Mutational analysis of a nanobody designed against a Streptomyces SsgA family protein

Target, an SsgA family regulator of sporulation and cell division: MPITLEQATGARLLTADEQELAVPATLRYTSADPQSVHFVFPPWISLDGEEVTWRFARVLLEQGMQTPAVLGNVHVRPYGPSRTVVELRAEEGVAAVTFATSVLRRFLVSSLRVGD

Starting binder, a nanobody (VHH) of 122 residues: QVQLQESGGGLVQAGGSLRLSCAASGSISSILSVGWYRQAPGKEREFVATIIFGVIKNYADSVKGRFTISRDNAKNTVYLQMNSLKPEDTAVYYCAVGTFDPDEPPNPRRYWGQGTQVTVSS

The two are predicted to dock like this:
Amino acid sequence: MPITLEQATGARLLTADEQELAVPATLRYTSADPQSVHFVFPPWISLDGEEVTWRFARVLLEQGMQTPAVLGNVHVRPYGPSRTVVELRAEEGVAAVTFATSVLRRFLVSSLRVGD
Amino acid sequence: QVQLQESGGGLVQAGGSLRLSCAASGSISSILSVGWYRQAPGKEREFVATIIFGVIKNYADSVKGRFTISRDNAKNTVYLQMNSLKPEDTAVYYCAVGTFDPDEPPNPRRYWGQGTQVTVSS
């Protein structure tokens, strides 16, 4: 039976004018998909009423919290002393969202107990 | 208060193109998402395209490859480029925006335009 871990957190969207916008997020991990993490943004942000999910490799997040790491369209890197930025790249631009590194670390540690 | 004005609608022959614009005025501090919906006579309003966080684009299956949504953040303007138009694209097209006031608890607001008519003749 698969086990799902969810951790609510505040995230910060980086805008083009070097401003930040607070955005709620849920960090999700499931033993049914043990090599990936899901960063979920609530449906009220989307006009189509669907959650916005960024699914990417767990090891990319682990590596990117230490030193810049890239896989496909996803780039993860330290962002100052206490935050980590996750970027989703598209032809028209970059969506960059930062998270407290301590929250990401606790999430990843907890996911080890679920996924082994 | 956010007010939306759509423009660019009209009559076009099948296979043609139109570009819709949505201009926001009186805006509240930030726009999280912008979308286009359409409603044909006797049908429910249906999703067409959305852009979230200024970058993440989603399209209805019926318009993928033919329609392109884009945004000019400096002008608070969103565009829908419609190519290879078909008679079944005939509808009133509505712009919608989701906004967020950073000075209040998270309570996003959704605002709708009044619509612009697109008619595709065979």

The site comprises the target's helical W44 and I45, the loop following them (S46 to E51), strand residues including L13, L21, F41, V52, W54, L88 and A95, and the loop residues D17 and E92. Numbering is sequential along each chain and follows no antibody scheme. All structures and binding outcomes here are computed predictions, not experimental measurements. Each variant is built on, and compared with, the working design, the best so far. Initially this is the starting nanobody, which has no reliably modelled placement on the target.

1. V55K exchanges a small hydrophobic CDR2 residue, as yet without assignable contacts, for a long cationic one. The variant is a poorer predicted binder and is set aside. Its placement is also uncertain, so no interaction can account for the result.

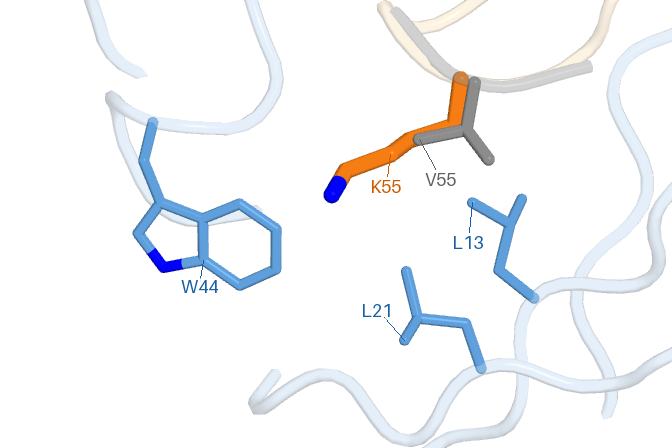
V55K near target L13, L21 and W44, with the earlier binder overlaid on the new pose; in the close-ups, old side chains are gray, new ones orange and target residues blue. Throughout, dashed lines are the polar contacts of just the one model drawn; a bond that most other predictions lack is treated as absent in the text.

2. I52H/F53D/K57H replaces two hydrophobic residues and a lysine in CDR2, none with a known partner. Predicted affinity falls, and the starting design is kept. The complex remains undefined, and the three mutations cannot be judged separately.

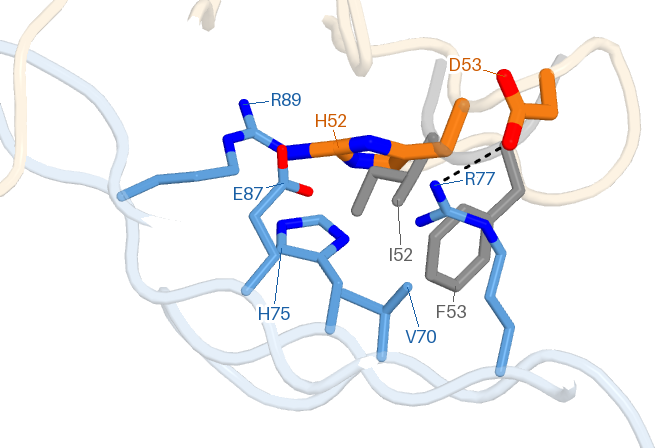
I52H and F53D with target V70, H75, R77, E87 and R89, the earlier binder overlaid on the new pose.

3. L32I/F53K swaps a CDR1 leucine for its isomer and makes an aromatic CDR2 position cationic, again with no established contacts. This variant underperforms in silico and is dropped. It finds no dependable binding mode, leaving the cause open.

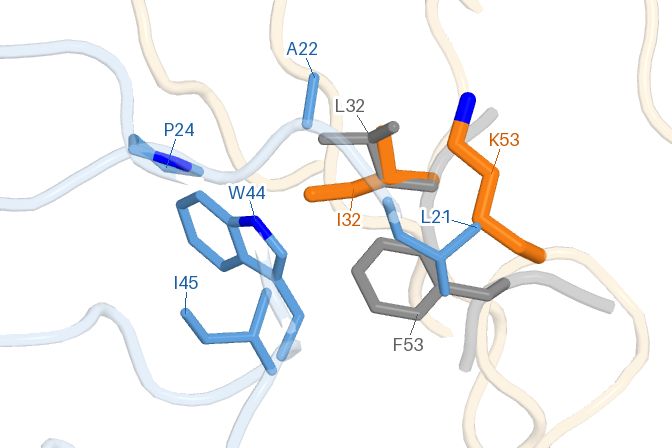
L32I and F53K with target L21, A22, P24, W44 and I45, the earlier binder overlaid on the new pose.

4. F100Y adds a hydroxyl to a CDR3 ring whose partners are unknown. The mutation is expected to enhance affinity and enters the working design. A defined complex now emerges, with Y100 against target A22, V23, P24 and W44. Tyrosine plausibly suits this patch because it offers both a flat packing surface and a polar tip, although no hydrogen bond is seen here.

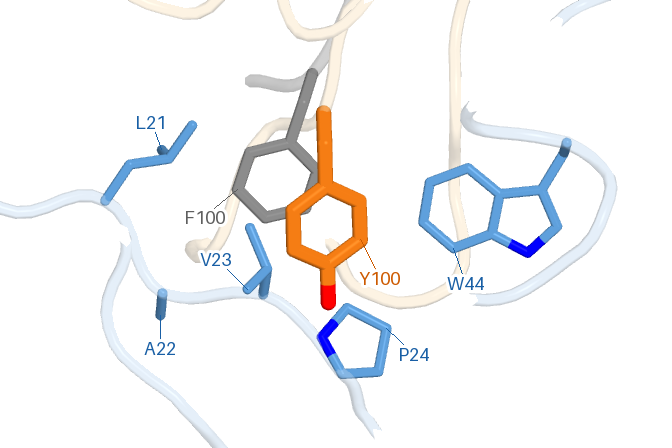
F100Y beside target L21, A22, V23, P24 and W44.

5. K57Y/P108F alters a CDR2 lysine that lies against target E92 and forms a salt bridge with it, and a CDR3 proline resting on target W44. Predicted affinity falls sharply, and neither mutation is kept. The binder loses its defined placement, perhaps through removal of the charge pair, crowding at W44, or both.

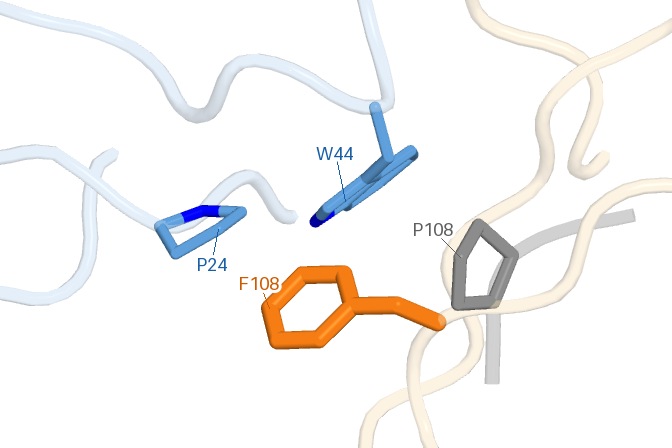
P108F beside target P24 and W44.

6. F53L/P106F/P108S changes the CDR2 phenylalanine nestled among target L13, F41, I45 and W54, along with two CDR3 prolines: P106, without a consistent partner, and P108, on target W44. The result is a much poorer predicted binder and is discarded. No reliable complex remains. A smaller residue in the hydrophobic cluster and a more flexible CDR3 are both possible causes.

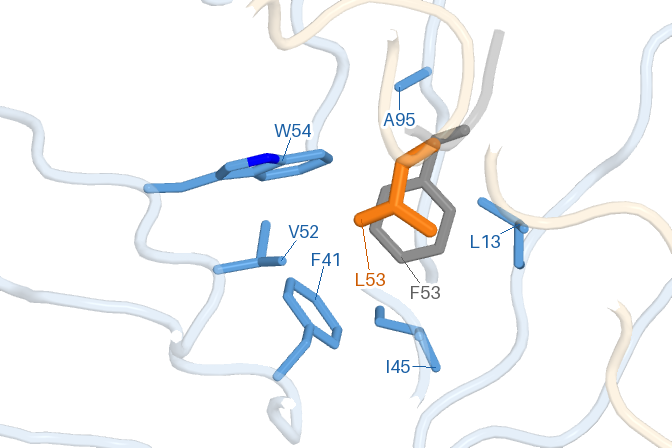
F53L among target L13, F41, I45, V52, W54 and A95.

7. F53L/P108S changes the same residues facing the target's hydrophobic cluster and W44, but leaves binder P106 intact. The pair is expected to reduce affinity and is not adopted. Placement is again uncertain. The penalty is milder than in variant 6, which suggests that P106F added to that loss, but the shares of F53L and P108S are unresolved.

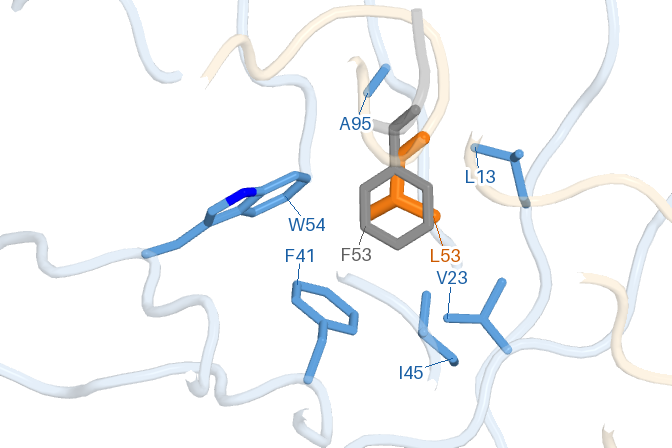
F53L among target L13, V23, F41, I45, W54 and A95.

8. S33K lengthens a CDR1 residue that hydrogen-bonds to the backbone of target I45 and contacts L47. The variant underperforms badly in silico, so serine stays. The modelled complex becomes unreliable, probably because lysine cannot fit where a short side chain approaches the target's main chain so closely.

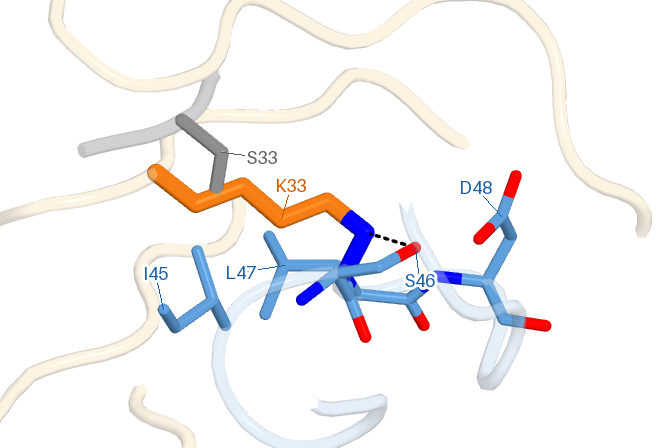
S33K beside target I45, S46, L47 and D48.

9. G35H/V55M/R110H touches all three CDRs. Binder G35 grazes target L47, V55 lies against target A90, G93, V94 and A95, and R110 both contacts L47 and hydrogen-bonds to its backbone. Predicted affinity drops steeply, and the set is rejected. No trustworthy pose survives. Two mutations border L47, so disruption there is plausible, though V55M may also contribute.

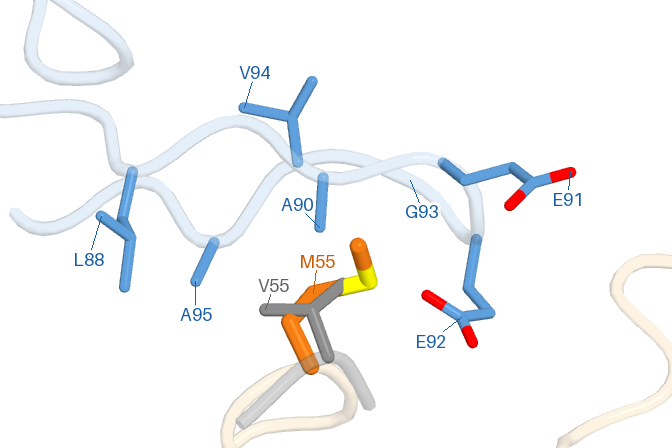
V55M with target L88 and A90 to A95, the variant overlaid on the earlier design's pose.

10. G35P places a rigid ring at the CDR1 glycine that only brushes target L47. This is a poorer predicted binder, and glycine is retained. The complex is again undefined. Proline lacks the amide hydrogen and may distort the binder's strand, or it may occupy space that L47 needs.

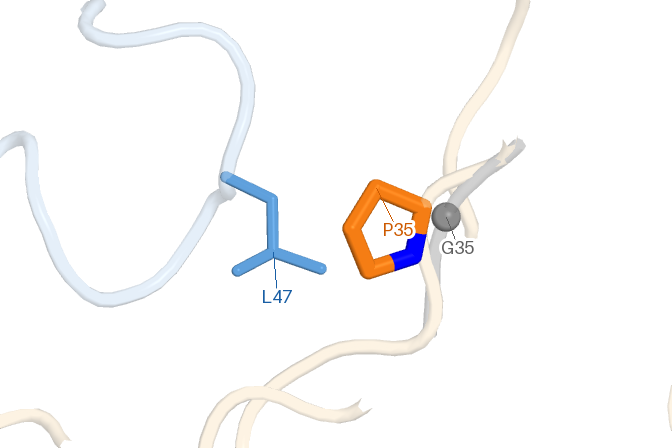
G35P with target L47, the variant overlaid on the earlier design's pose.

11. T50D introduces an acid at a CDR2 position that hydrogen-bonds to the backbone of target S46. Predicted affinity rises markedly, and the variant becomes the working design. D50 contacts target L47 and hydrogen-bonds to its backbone, while binder Y100 loses contact with target A22. In this setting, closer engagement of L47 seems to outweigh the nearby negative charge of target D48.

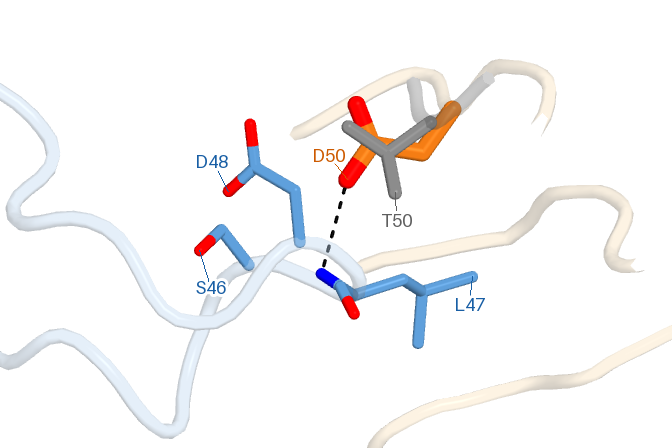
T50D beside target S46, L47 and D48.

12. N58F makes an aromatic residue of a CDR2 asparagine in marginal contact with target D48. The mutation is expected to reduce affinity and is left out. F58 merely skims target V52, so the ring probably finds too little hydrophobic surface beside this acidic loop.

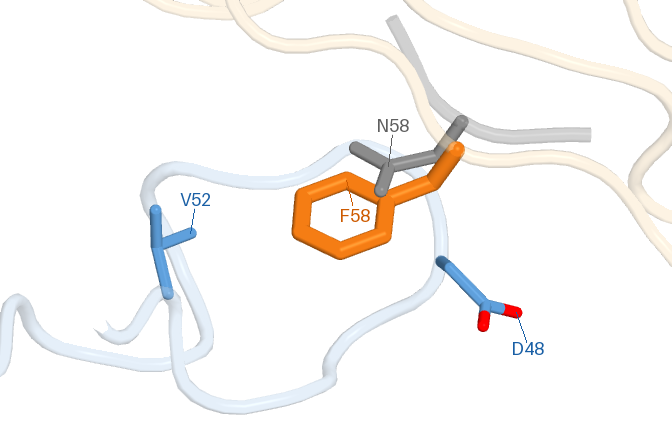
N58F beside target D48 and V52.

13. D50G removes the CDR2 side chain at the position that contacts target L47 and bonds to its backbone, close to D48. The variant underperforms in silico, and aspartate remains. G50 has no persistent partner. Binder K57 gains packing on target E92 and binder N58 a hydrogen bond to target D48, but these gains and the relief of repulsion apparently do not replace the hold on L47.

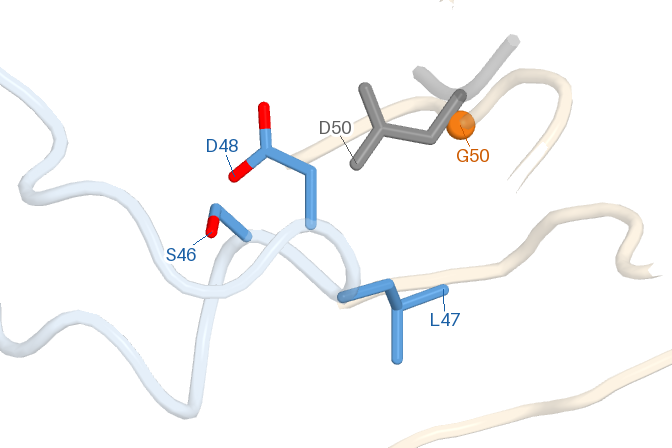
D50G beside target S46, L47 and D48.

14. S29V/V55Q changes a CDR1 serine at the fringe of target T15, D17 and L21, and the CDR2 valine against target A90, G93, V94 and A95. Predicted affinity falls substantially, and both are abandoned. V29 makes no lasting contact, Q55 keeps the valine's partners, and binder N73 loses its hydrogen bond to the backbone of target E92. A polar amide may suit this nonpolar patch poorly, but its effect cannot be separated from that of S29V.

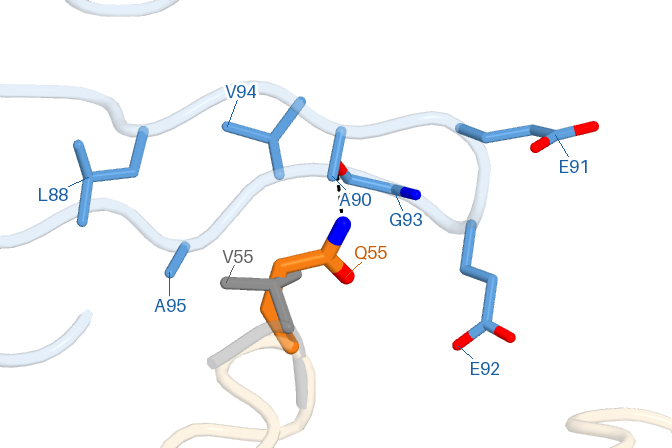
V55Q beside target L88 and A90 to A95.

15. N58K/N107T alters the CDR2 residue that grazes target D48 and a CDR3 residue with no regular partner. The variant is a better predicted binder, and both mutations are carried forward. K58 lies against target D48, forms a salt bridge with it, and hydrogen-bonds to S46 and the E51 backbone. Binder K57 gains packing on target E92, and binder D50 is no longer close to the charge of D48. As T107 stays off the interface, charge complementarity at position 58 is the likelier explanation, though it is not tested alone.

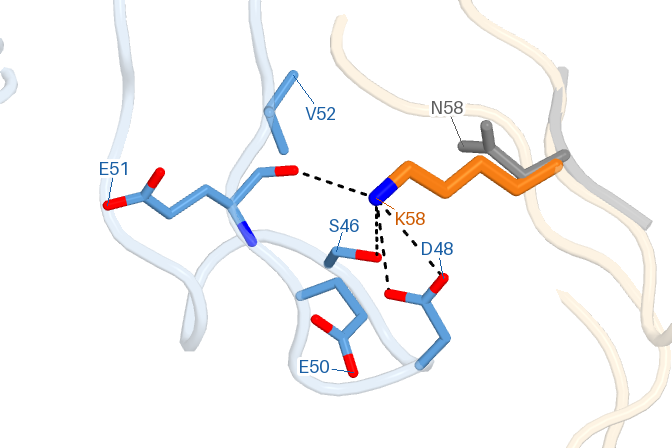
N58K among target S46, D48, E50, E51 and V52.

16. I52V/F53L shrinks two CDR2 residues: I52, on target S46 and V52, and F53, among target L13, F41, I45 and W54. Predicted affinity declines, leaving the working design unchanged. The new valine adds a contact with target I45, but L53 reaches only L13 and F41. Binder K58 gains a hydrogen bond to the backbone of target E50, while binder V55 loses target G93. Incomplete filling of the hydrophobic cluster is the probable cost.

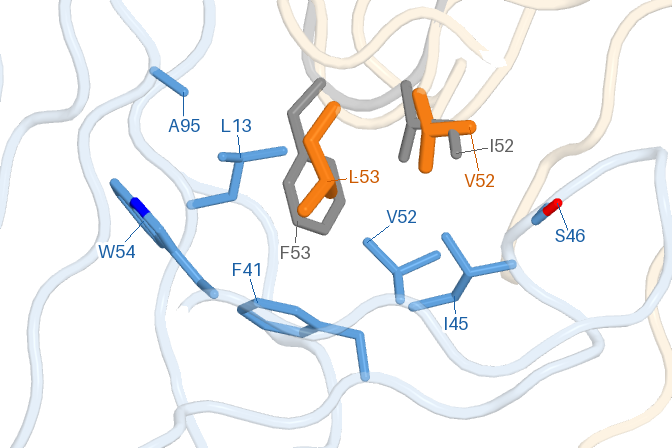
I52V and F53L among target L13, F41, I45, S46, V52, W54 and A95.

17. F53L now stands alone, replacing the ring that meets target L13, F41, I45 and W54. It is expected to reduce affinity greatly and is rejected. Leucine keeps L13, F41 and I45 but misses W54, suggesting that aromatic reach matters beyond hydrophobicity. The milder loss in variant 16 hints that I52V partly compensates.

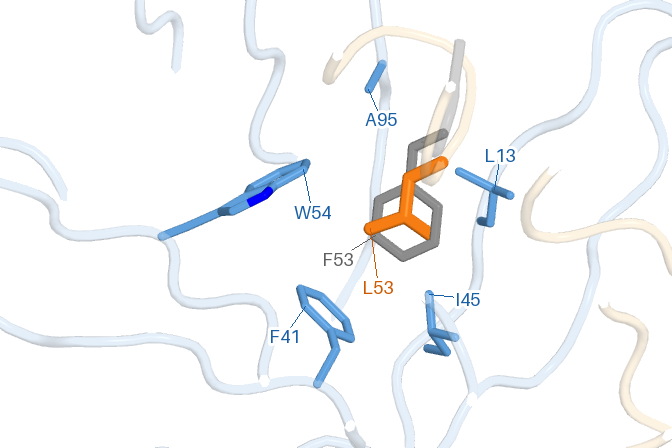
F53L among target L13, F41, I45, W54 and A95.

18. D50T/I56T/R109I restores the original residue at CDR2 position 50, where aspartate contacts target L47 and hydrogen-bonds to S46 and the L47 backbone. It also changes CDR2 I56, on target W54 and L88, and CDR3 R109, which lacks a stable partner. The combination outperforms the working design in silico and succeeds it. T50 keeps only the packing on target L47, T56 hydrogen-bonds to W54, and I109 reaches L47. Binder S33 gains target L47, K58 the E50 backbone and Y100 L21, whereas binder L32 loses target L21 and I45, and V55 loses G93. No single mutation can be credited, but aspartate is evidently dispensable in this combination.

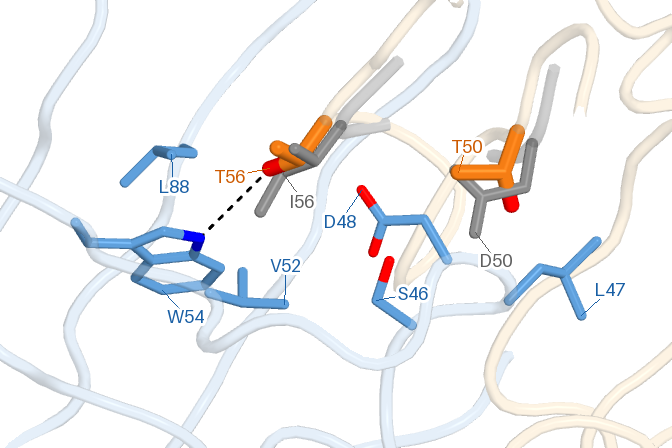
D50T and I56T among target S46, L47, D48, V52, W54 and L88.

19. V34M/G98L/P108S enlarges CDR1 V34 and CDR3 G98, both just within reach of target L47, and replaces the CDR3 proline on target W44, L47 and G49. Predicted affinity rises, and all three are kept. M34 remains peripheral, L98 covers target I45, S46 and L47, and S108 contacts W44 and hydrogen-bonds to its backbone. Binder S29 gains a hydrogen bond to target D17, L32 regains I45 and A96 meets L47, while binder S33 and I109 lose L47. Filling the space beside the target loop and adding a backbone bond may both help, though neither is isolated.

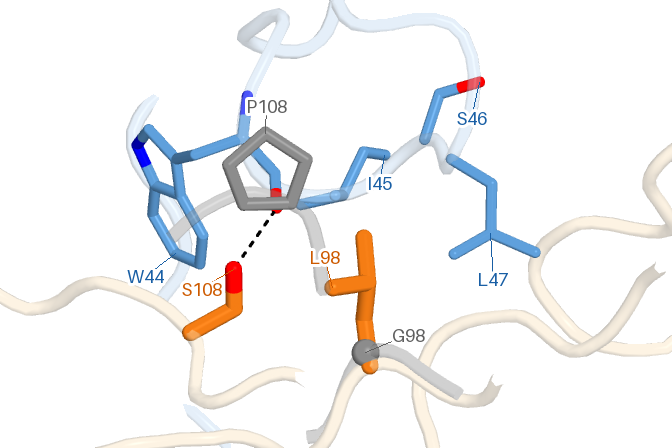
G98L and P108S with target W44, I45, S46 and L47, the earlier binder overlaid on the new pose.

Variant 19 is the best design overall. It carries V34M/I56T/N58K/G98L/F100Y/N107T/P108S/R109I, has a confidently modelled interface, and is a far better predicted binder than the starting nanobody.

Final sequence: QVQLQESGGGLVQAGGSLRLSCAASGSISSILSMGWYRQAPGKEREFVATIIFGVTKKYADSVKGRFTISRDNAKNTVYLQMNSLKPEDTAVYYCAVLTYDPDEPPTSIRYWGQGTQVTVSS

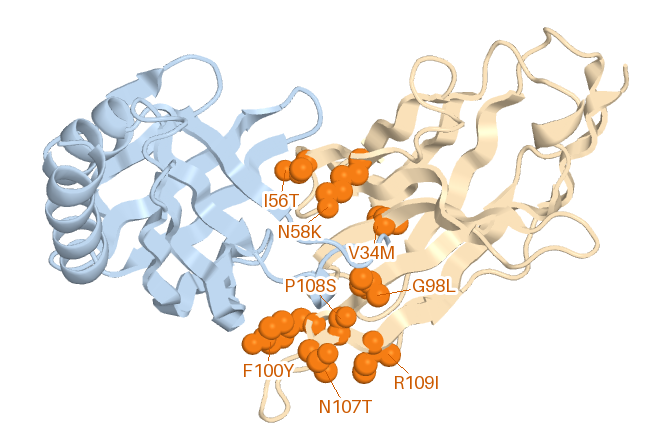
The final complex, with the target pale blue, the binder pale orange and side chains that differ from the start shown as orange spheres.

The predictions favor a binder that surrounds the target's W44 to D48 segment. Target L47 is enclosed by binder Y37, F47, T50, A96 and L98, while binder Y37, S33 and S108 hydrogen-bond to the segment's backbone. Binder position 33 is best kept small, and glycine is the preferred residue among those tried at 35. Position 50 needs a side chain that engages L47, with aspartate or threonine serving according to context.

On the hydrophobic surfaces, the predictions favor phenylalanine at binder 53, spanning target L13, F41, I45 and W54, and tyrosine at binder 100, against target L21, A22 and W44. At the acidic edges, they favor lysines at binder 57 and 58, paired with target E92 and D48 respectively. Valine at binder 55 and hydrogen-bonding residues at 29 and 56 complete the interface, although this evidence, like that for K57 and K58, rests largely on combined mutations. The changes to avoid are leucine at binder 53, lysine at 33 or 55, proline at 35, glycine at 50 and phenylalanine at 58.